User: What is the target, and where does the binder sit on it?

Advisor: The target is a PD-(D/E)XK endonuclease-like domain-containing protein from a Gemmatimonadota bacterium. The site spans hydrophobic helix surfaces, a cluster of charged residues and an exposed strand edge. All structures and binding outcomes here are computed rather than measured.

User: The target sequence is: MGRLIGEFRGWLQAEPIRKVLSREAHSSEPNTVVRVENELPFVRRLTGEIQEGFIDRLVLVQHDGRVVRAEILDFKTDSIEAADAASLTARTEYYRPQIAAYRSVVREQYGLAENDVSGKLVFLGAGVVREVVPGR

The starting 68-residue minibinder is: QEELADFEDEFYGEQARILFARLIAREAGTLTPRQQRKQEQLRRLKARLLSSSDEDGDEVYIAESSSQ

Backbone model:
Amino acid sequence: MGRLIGEFRGWLQAEPIRKVLSREAHSSEPNTVVRVENELPFVRRLTGEIQEGFIDRLVLVQHDGRVVRAEILDFKTDSIEAADAASLTARTEYYRPQIAAYRSVVREQYGLAENDVSGKLVFLGAGVVREVVPGR
Amino acid sequence: QEELADFEDEFYGEQARILFARLIAREAGTLTPRQQRKQEQLRRLKARLLSSSDEDGDEVYIAESSSQ
Repeated sequence: MGRLIGEFRGWLQAEPIRKVLSREAHSSEPNTVVRVENELPFVRRLTGEIQEGFIDRLVLVQHDGRVVRAEILDFKTDSIEAADAASLTARTEYYRPQIAAYRSVVREQYGLAENDVSGKLVFLGAGVVREVVPGR
Repeated sequence: QEELADFEDEFYGEQARILFARLIAREAGTLTPRQQRKQEQLRRLKARLLSSSDEDGDEVYIAESSSQ
């Protein structure tokens, strides 16, 4: 349907969206490989609980075959027509626990420090990317 | 044309195709075939976790698509 194609093209025309999806955003250094996992299933055991889910997109930067950085992207298709800063901030805070869980999974899996893993919310309707800073 | 440039990069193009498929499936109220496969992978990971020894430590299993 033409409406769906139009909506999809609108998502990808926003510069912040195109930038965060490009390989060049993650590395141009020698001896590095940038690879990606999309819709990545995970499970983890915590005390008295099993957590499970999917990471929408996980970008892994490898140096000499070792993962040294990771970026978590989570795509939200919410209909936010205006980039209202208060609304985006509230939504970012609403999703913070989810991103923190993904970050914890990735850190444990690859042995990464807190500052080596970034988490970002991609608000497709608003054409905006918001980083979720850890420990805030 | 922007469409050709957008899909030439396998890194970018794969995610774009996934997002489009999700948009179509959202309108239809269904899962994509890829989402169905990912759900099955999750079920297998969970079964693996449940069948492992009951370790007290935290365990993480993820279903990387090895780029071998």

How do they fit together?

Advisor: The binder's first helix lies against target Phe8, Leu21, Arg57 and Phe75. Its second covers target Pro41 and Phe54, and a short strand pairs with the target backbone at Val43 and Arg45. This design is the baseline until a mutant improves on it.

User: Pick the word for the predicted binding of Q15W/L19I/R22M/Y61L: stronger or weaker?

Advisor: Neither; it is about equal, so the baseline stays. Binder Trp15 keeps the glutamine's partners and adds target Leu12 and Leu124, while Ile19 shifts from target Phe75 and Leu124 to Phe8. Met22 loses the salt bridge to target Asp56, and Leu61 preserves the strand pairing. Gains and losses may cancel.

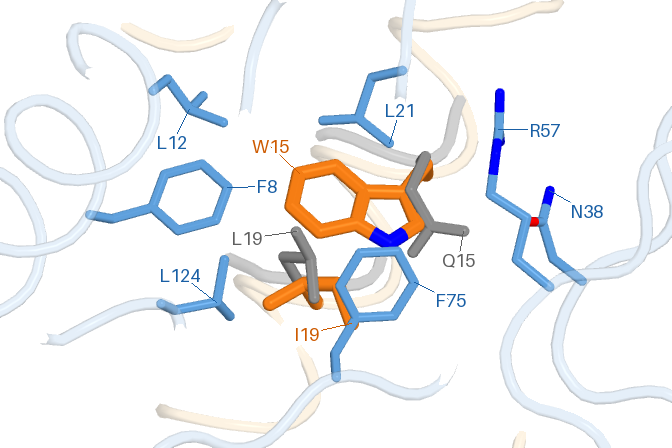
Q15W and L19I near target Phe8, Leu21 and Phe75, with old side chains gray, new ones orange and target residues blue. In every panel, a dashed line is a polar contact in that particular model; the text counts only contacts that most of the models share.

User: What does F11Y/Q35D/L42I/E64R do to affinity?

Advisor: It reduces predicted affinity and is dropped. In the baseline, binder Phe11 nestles among target Leu21, Val34, Val36 and Val59, where a hydroxyl might fit poorly. But this mutant cannot be placed reliably on the target, so the cause is unclear.

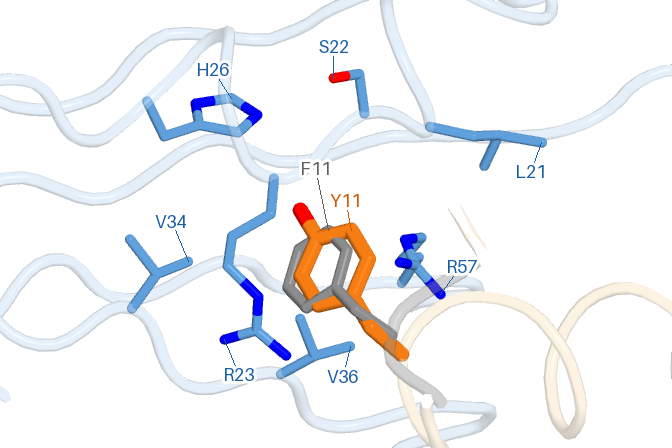
F11Y with target Leu21, Val34, Val36 and Arg57.

User: Does F11W/I24A favour binding or disfavour it?

Advisor: It favours binding in the predictions and becomes the baseline. Binder Trp11 keeps target Arg23, Val34, Val36 and Val59 and adds Arg35, giving up contacts including Leu21 and Arg57. The broader ring may suit this valine-rich surface. Binder position 24 only grazes the target before and after, while Tyr12 gains a hydrogen bond to the backbone of target Leu12. Neither substitution can be credited alone.

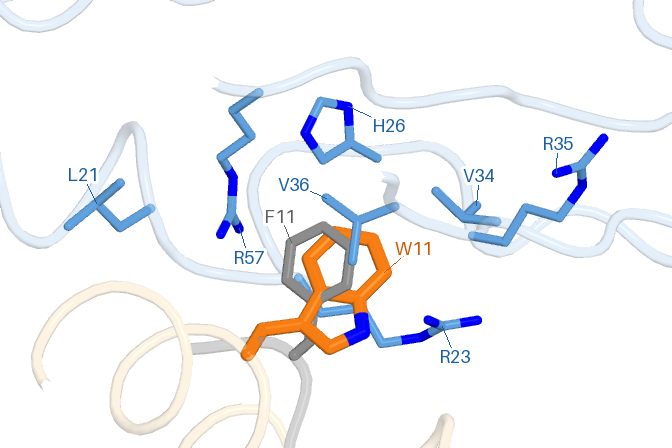
F11W with target Arg23, Val34, Arg35 and Val36.

User: Does Q35N/D58L bind more tightly or more loosely than the baseline?

Advisor: More loosely, by prediction, so it is set aside. Binder Leu58 removes a negative charge near target Glu108 and rests against target Leu46, while position 35 stays peripheral. Binder Trp11 loses target Arg35, but the contacts do not clearly explain the decline.

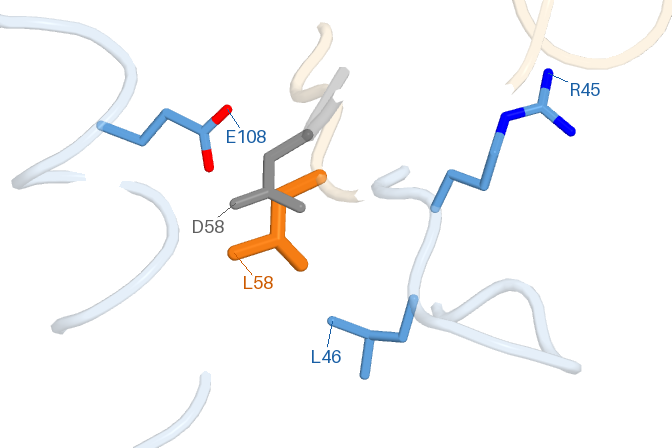
D58L with target Arg45, Leu46 and Glu108.

User: Judge Q15K/A16K/L23A/K46A: does binding drop?

Advisor: Yes, predicted binding drops sharply, and the baseline stays. No trustworthy bound arrangement emerges. Judging from the old contacts, the new lysines would put charge near hydrophobic target Phe8, Leu21 and Phe75. The alanines would remove binder Leu23's packing against target Phe8 and Lys46's salt bridge to target Glu52.

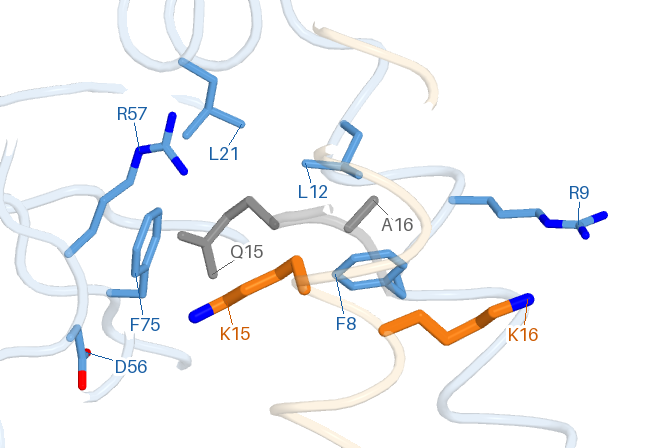
Q15K and A16K with target Phe8, Leu12, Leu21 and Phe75.

User: Is binding stronger or weaker with W11F/A24V/Q39R/I62M?

Advisor: Neither; it is predicted to be about equal, and nothing is kept. Binder Phe11 recovers its original contacts, Met62 reaches additional target residues Phe42 and Val106, Arg39 slips away from target Phe54, and Val24 stays marginal. In this company, phenylalanine seems a workable alternative to tryptophan.

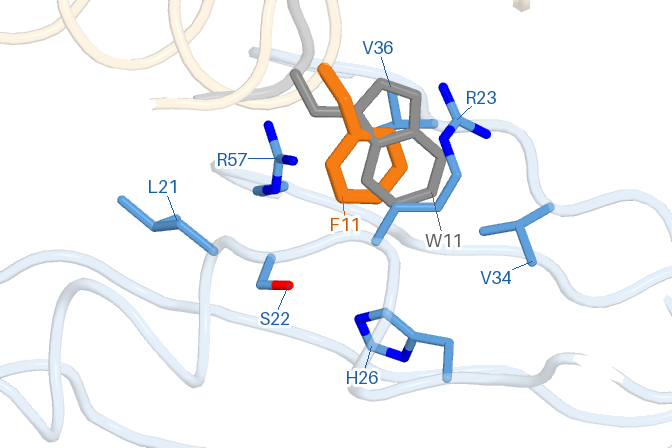
W11F with target Leu21, His26, Val36 and Arg57.

User: How does A16V/E27Y affect affinity?

Advisor: It lowers computed affinity and is discarded. Binder Val16 presses against target Phe8 and Leu12, which alanine only brushes, and Tyr27 meets target Leu4 as the glutamate does. Position 16 may prefer a small residue, but the contacts show no obvious penalty.

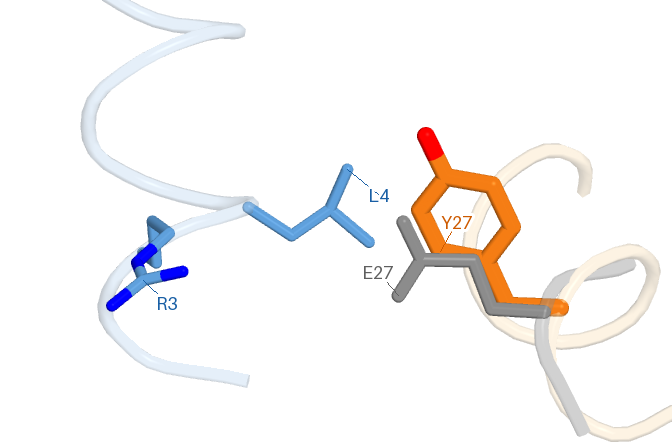
E27Y with target Arg3 and Leu4.

User: Is Q15M/K46R favourable or unfavourable for binding?

Advisor: Favourable, as modelled, and it becomes the baseline. Binder Met15 gives up a hydrogen bond to target Arg57 but still lies against it, Leu21 and Phe75, and adds Asn38. A flexible nonpolar chain plausibly suits this partly greasy pocket. Binder Arg46 keeps the salt bridge to target Glu52, and Glu14 gains a hydrogen bond to target Asn38. The improvement belongs to the pair.

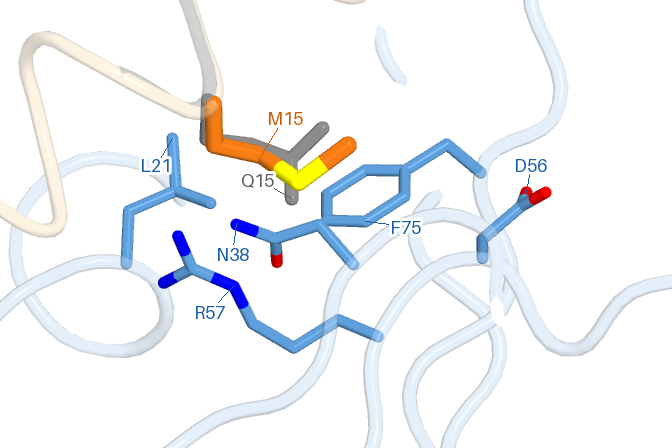
Q15M with target Leu21, Asn38, Arg57 and Phe75.

User: Does K38R/S53A hold the target more tightly or more loosely?

Advisor: More loosely in the predictions, so the baseline stands. Binder Arg38 keeps the lysine's packing and adds hydrogen bonds to the backbone of target Asn38 and Glu39; position 53 has no lasting contact either way. Binder Gln41 loses target Pro41 and binder Ile62 changes partners, so shifts elsewhere may outweigh the new bonds.

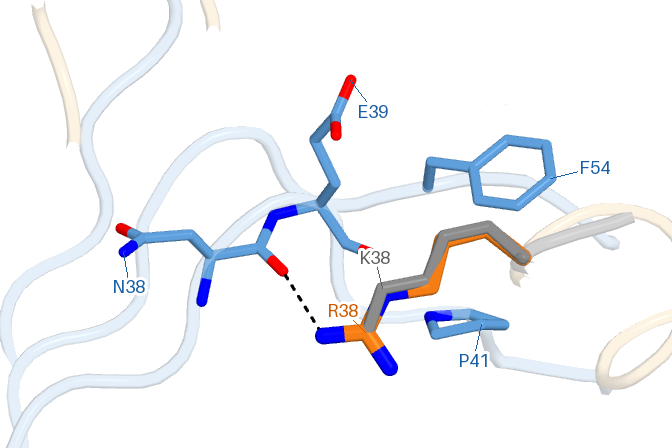
K38R with target Asn38, Glu39, Pro41 and Phe54.

User: Judge A5F/Y12I/S53A/I62V: does binding fall?

Advisor: No, predicted binding climbs, and all four substitutions enter the baseline. Binder Phe5 reaches hydrophobic target Ile5, Phe8 and Leu12, where alanine makes no stable contact. Ile12 loses the tyrosine's hydrogen bond but keeps target Arg18 and Leu21 and adds Ser22. Val62 trades target Tyr110 for Leu40, and Ala53 stays off the interface. Binder Leu4 and Glu59 also gain bonds to target Arg9 and Arg45 respectively, so the benefit may be distributed.

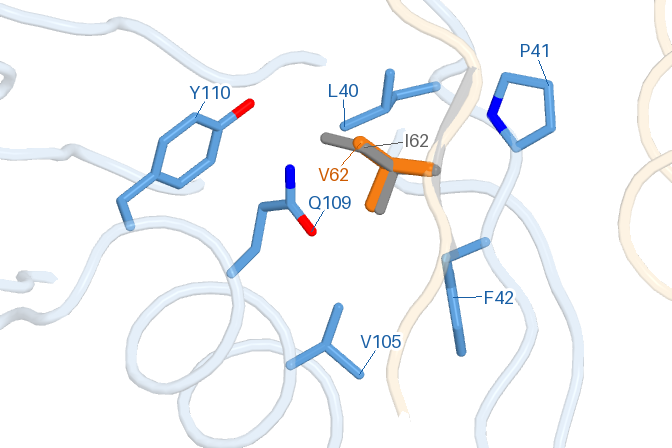
I62V with target Leu40, Phe42, Gln109 and Tyr110.

User: Which word fits binding by M15K/R22T/E55F/E59D: stronger or weaker?

Advisor: Weaker, by prediction, and it is not kept. Binder Lys15 forms a salt bridge with target Asp56, but brings charge beside target Leu21, Phe75 and Arg57, probably at a cost. Thr22 replaces salt bridges to target Glu39 and Asp56 with a hydrogen bond to Glu39. At target Arg45, binder Phe55 swaps a backbone hydrogen bond for packing, and Asp59 loses a salt bridge.

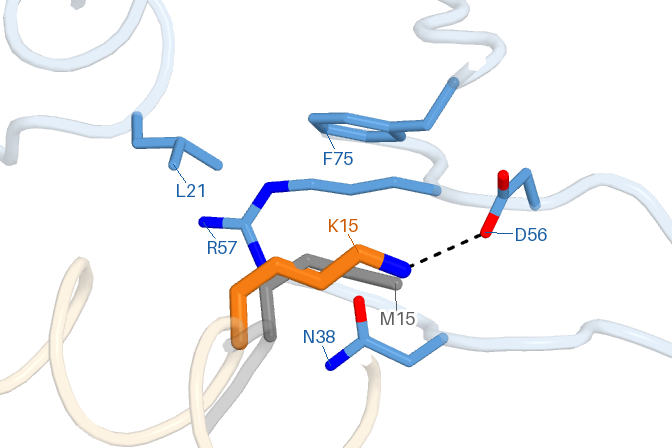
M15K with target Leu21, Asp56, Arg57 and Phe75.

User: What happens to affinity with R22W/Y61Q?

Advisor: Predicted affinity falls steeply, so the baseline stays. Binder Trp22 leans on target Thr77 and abandons the salt bridges to Glu39 and Asp56, while binder Glu14 loses its hydrogen bond to target Asn38. Since Gln61 preserves the binder's strand pairing, leaving that acidic patch without its arginine is the likelier cause.

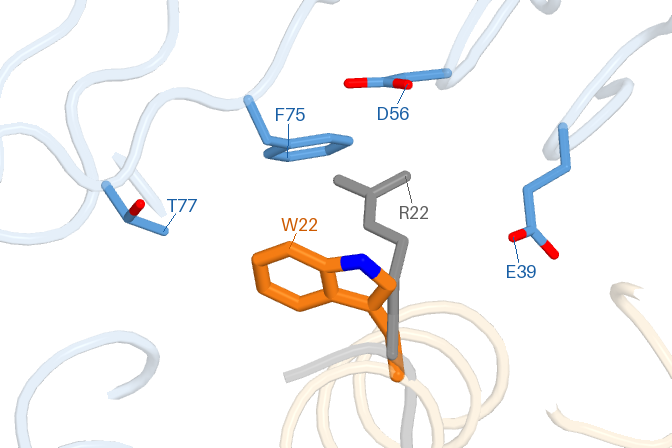
R22W with target Glu39, Asp56 and Thr77.

User: Does W11D/Y61F favour or disfavour binding?

Advisor: It disfavours modelled binding and is dropped. Binder Asp11 makes salt bridges with target Arg23 and Arg57 but leaves Val34, Val36 and Val59. Phe61 keeps the backbone bond to target Val43 and packs against it. The new charge pairs apparently cannot replace the ring's hydrophobic contact.

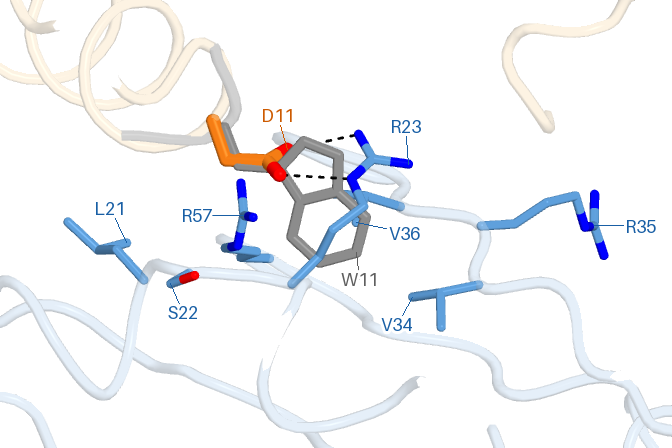
W11D with target Arg23, Val34, Val36 and Arg57.

User: Is F5M/A24Q a tighter or looser binder than the baseline?

Advisor: Neither; it is expected to bind about as well, and the baseline stays. Binder Met5 lets go of target Ile5, Phe8 and Leu12, and Gln24 leaves target Met1. Binder Leu4 picks up target Phe8, perhaps compensating. Phe5 therefore looks dispensable despite its packing.

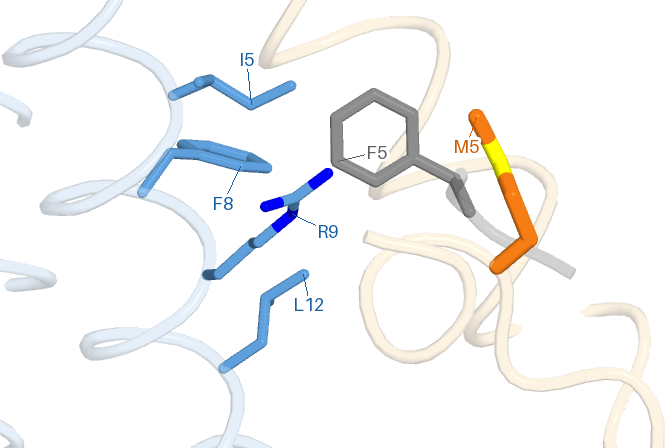
F5M with target Ile5, Phe8 and Leu12.

User: Judge F7A/L42A: does binding decline?

Advisor: No, predicted binding holds steady, leaving the baseline unchanged. Binder Ala7 loses target Leu12, while Ala42 keeps target Phe54 but no longer reaches Pro41 or Glu52. Both larger side chains seem to contribute little overall.

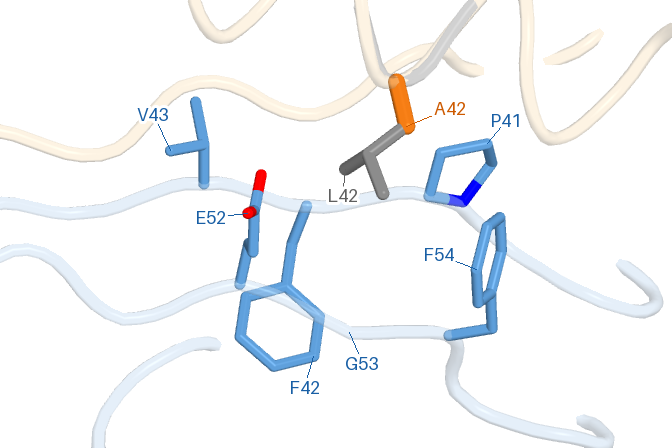
L42A with target Pro41, Glu52 and Phe54.

User: Stronger or weaker binding for R46K/E59L?

Advisor: Neither; computed binding is about equal, so it is not adopted. Binder Lys46 forms a salt bridge with target Glu52, which Arg46 only skims in this baseline. Leu59 exchanges a salt bridge with target Arg45 for packing and keeps the backbone hydrogen bond, which may matter more than the side chain.

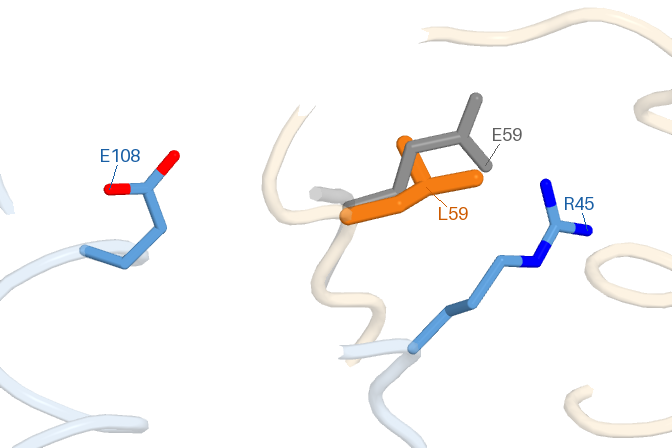
E59L with target Arg45 and Glu108.

User: What does R22Q/R34I/L45M/E64P do to affinity?

Advisor: It greatly reduces predicted affinity and is discarded. Binder Gln22 and Ile34 lose the arginines' salt bridges to the target's Glu39 and Asp56 patch, though Gln22 hydrogen-bonds to Glu39. Pro64 touches target Pro41 but forfeits bonds to Arg35 and Tyr110, while Met45 keeps the leucine's partners. The combined loss of polar interactions is the probable cause.

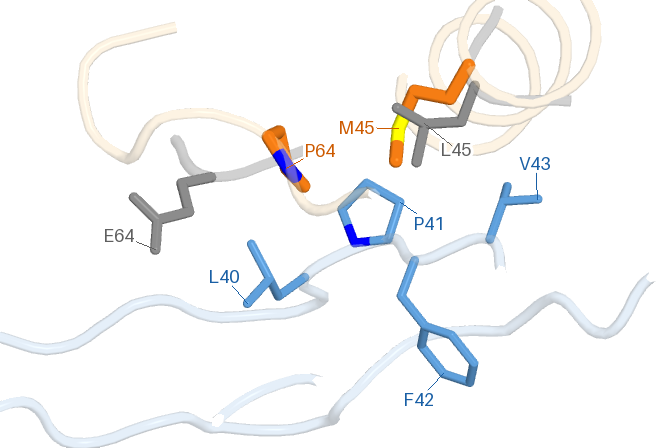
E64P and L45M with target Leu40, Pro41, Phe42 and Val43, the old binder overlaid on the new pose.

User: Which design is best overall?

Advisor: The one carrying A5F/F11W/Y12I/Q15M/I24A/K46R/S53A/I62V. It is predicted to bind far better than the start, with a confidently modelled interface.

Its sequence is: QEELFDFEDEWIGEMARILFARLAAREAGTLTPRQQRKQEQLRRLRARLLSSADEDGDEVYVAESSSQ

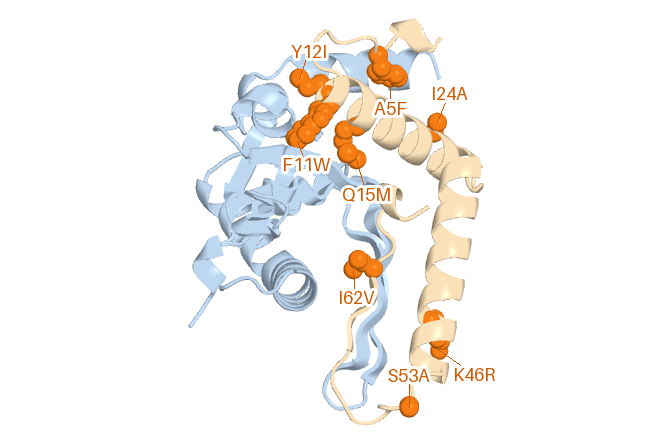
The whole final complex, with the target pale blue, the binder pale orange and side chains that differ from the start as orange spheres.

User: What does this target want from a binder?

Advisor: The predictions favour an aromatic ring, tryptophan or phenylalanine, at binder position 11 against target Val34, Val36 and Val59, and an uncharged, hydrophobic side chain such as methionine at 15 beside target Leu21 and Phe75. They also favour arginines at binder 22 and 34 facing the acidic patch of target Glu39 and Asp56. Mutants lacking Arg22 fare worse, except the one combining Met22 with Trp15.

The favoured design also lays binder Lys38, Leu45 and Leu49 along the target strand, and pairs the backbone of binder 59, 61 and 63 with target Arg45, Val43 and Pro41, with a hydrophobic residue at binder 62. Binder positions 5, 7, 42, 46, 59 and 61 tolerate at least some change.

The predictions argue against aspartate at binder 11, lysine at 15, extra bulk at 16, and stripping several salt bridges at once. These preferences are inferred from substitutions made in groups, and added contacts alone do not guarantee better predicted binding.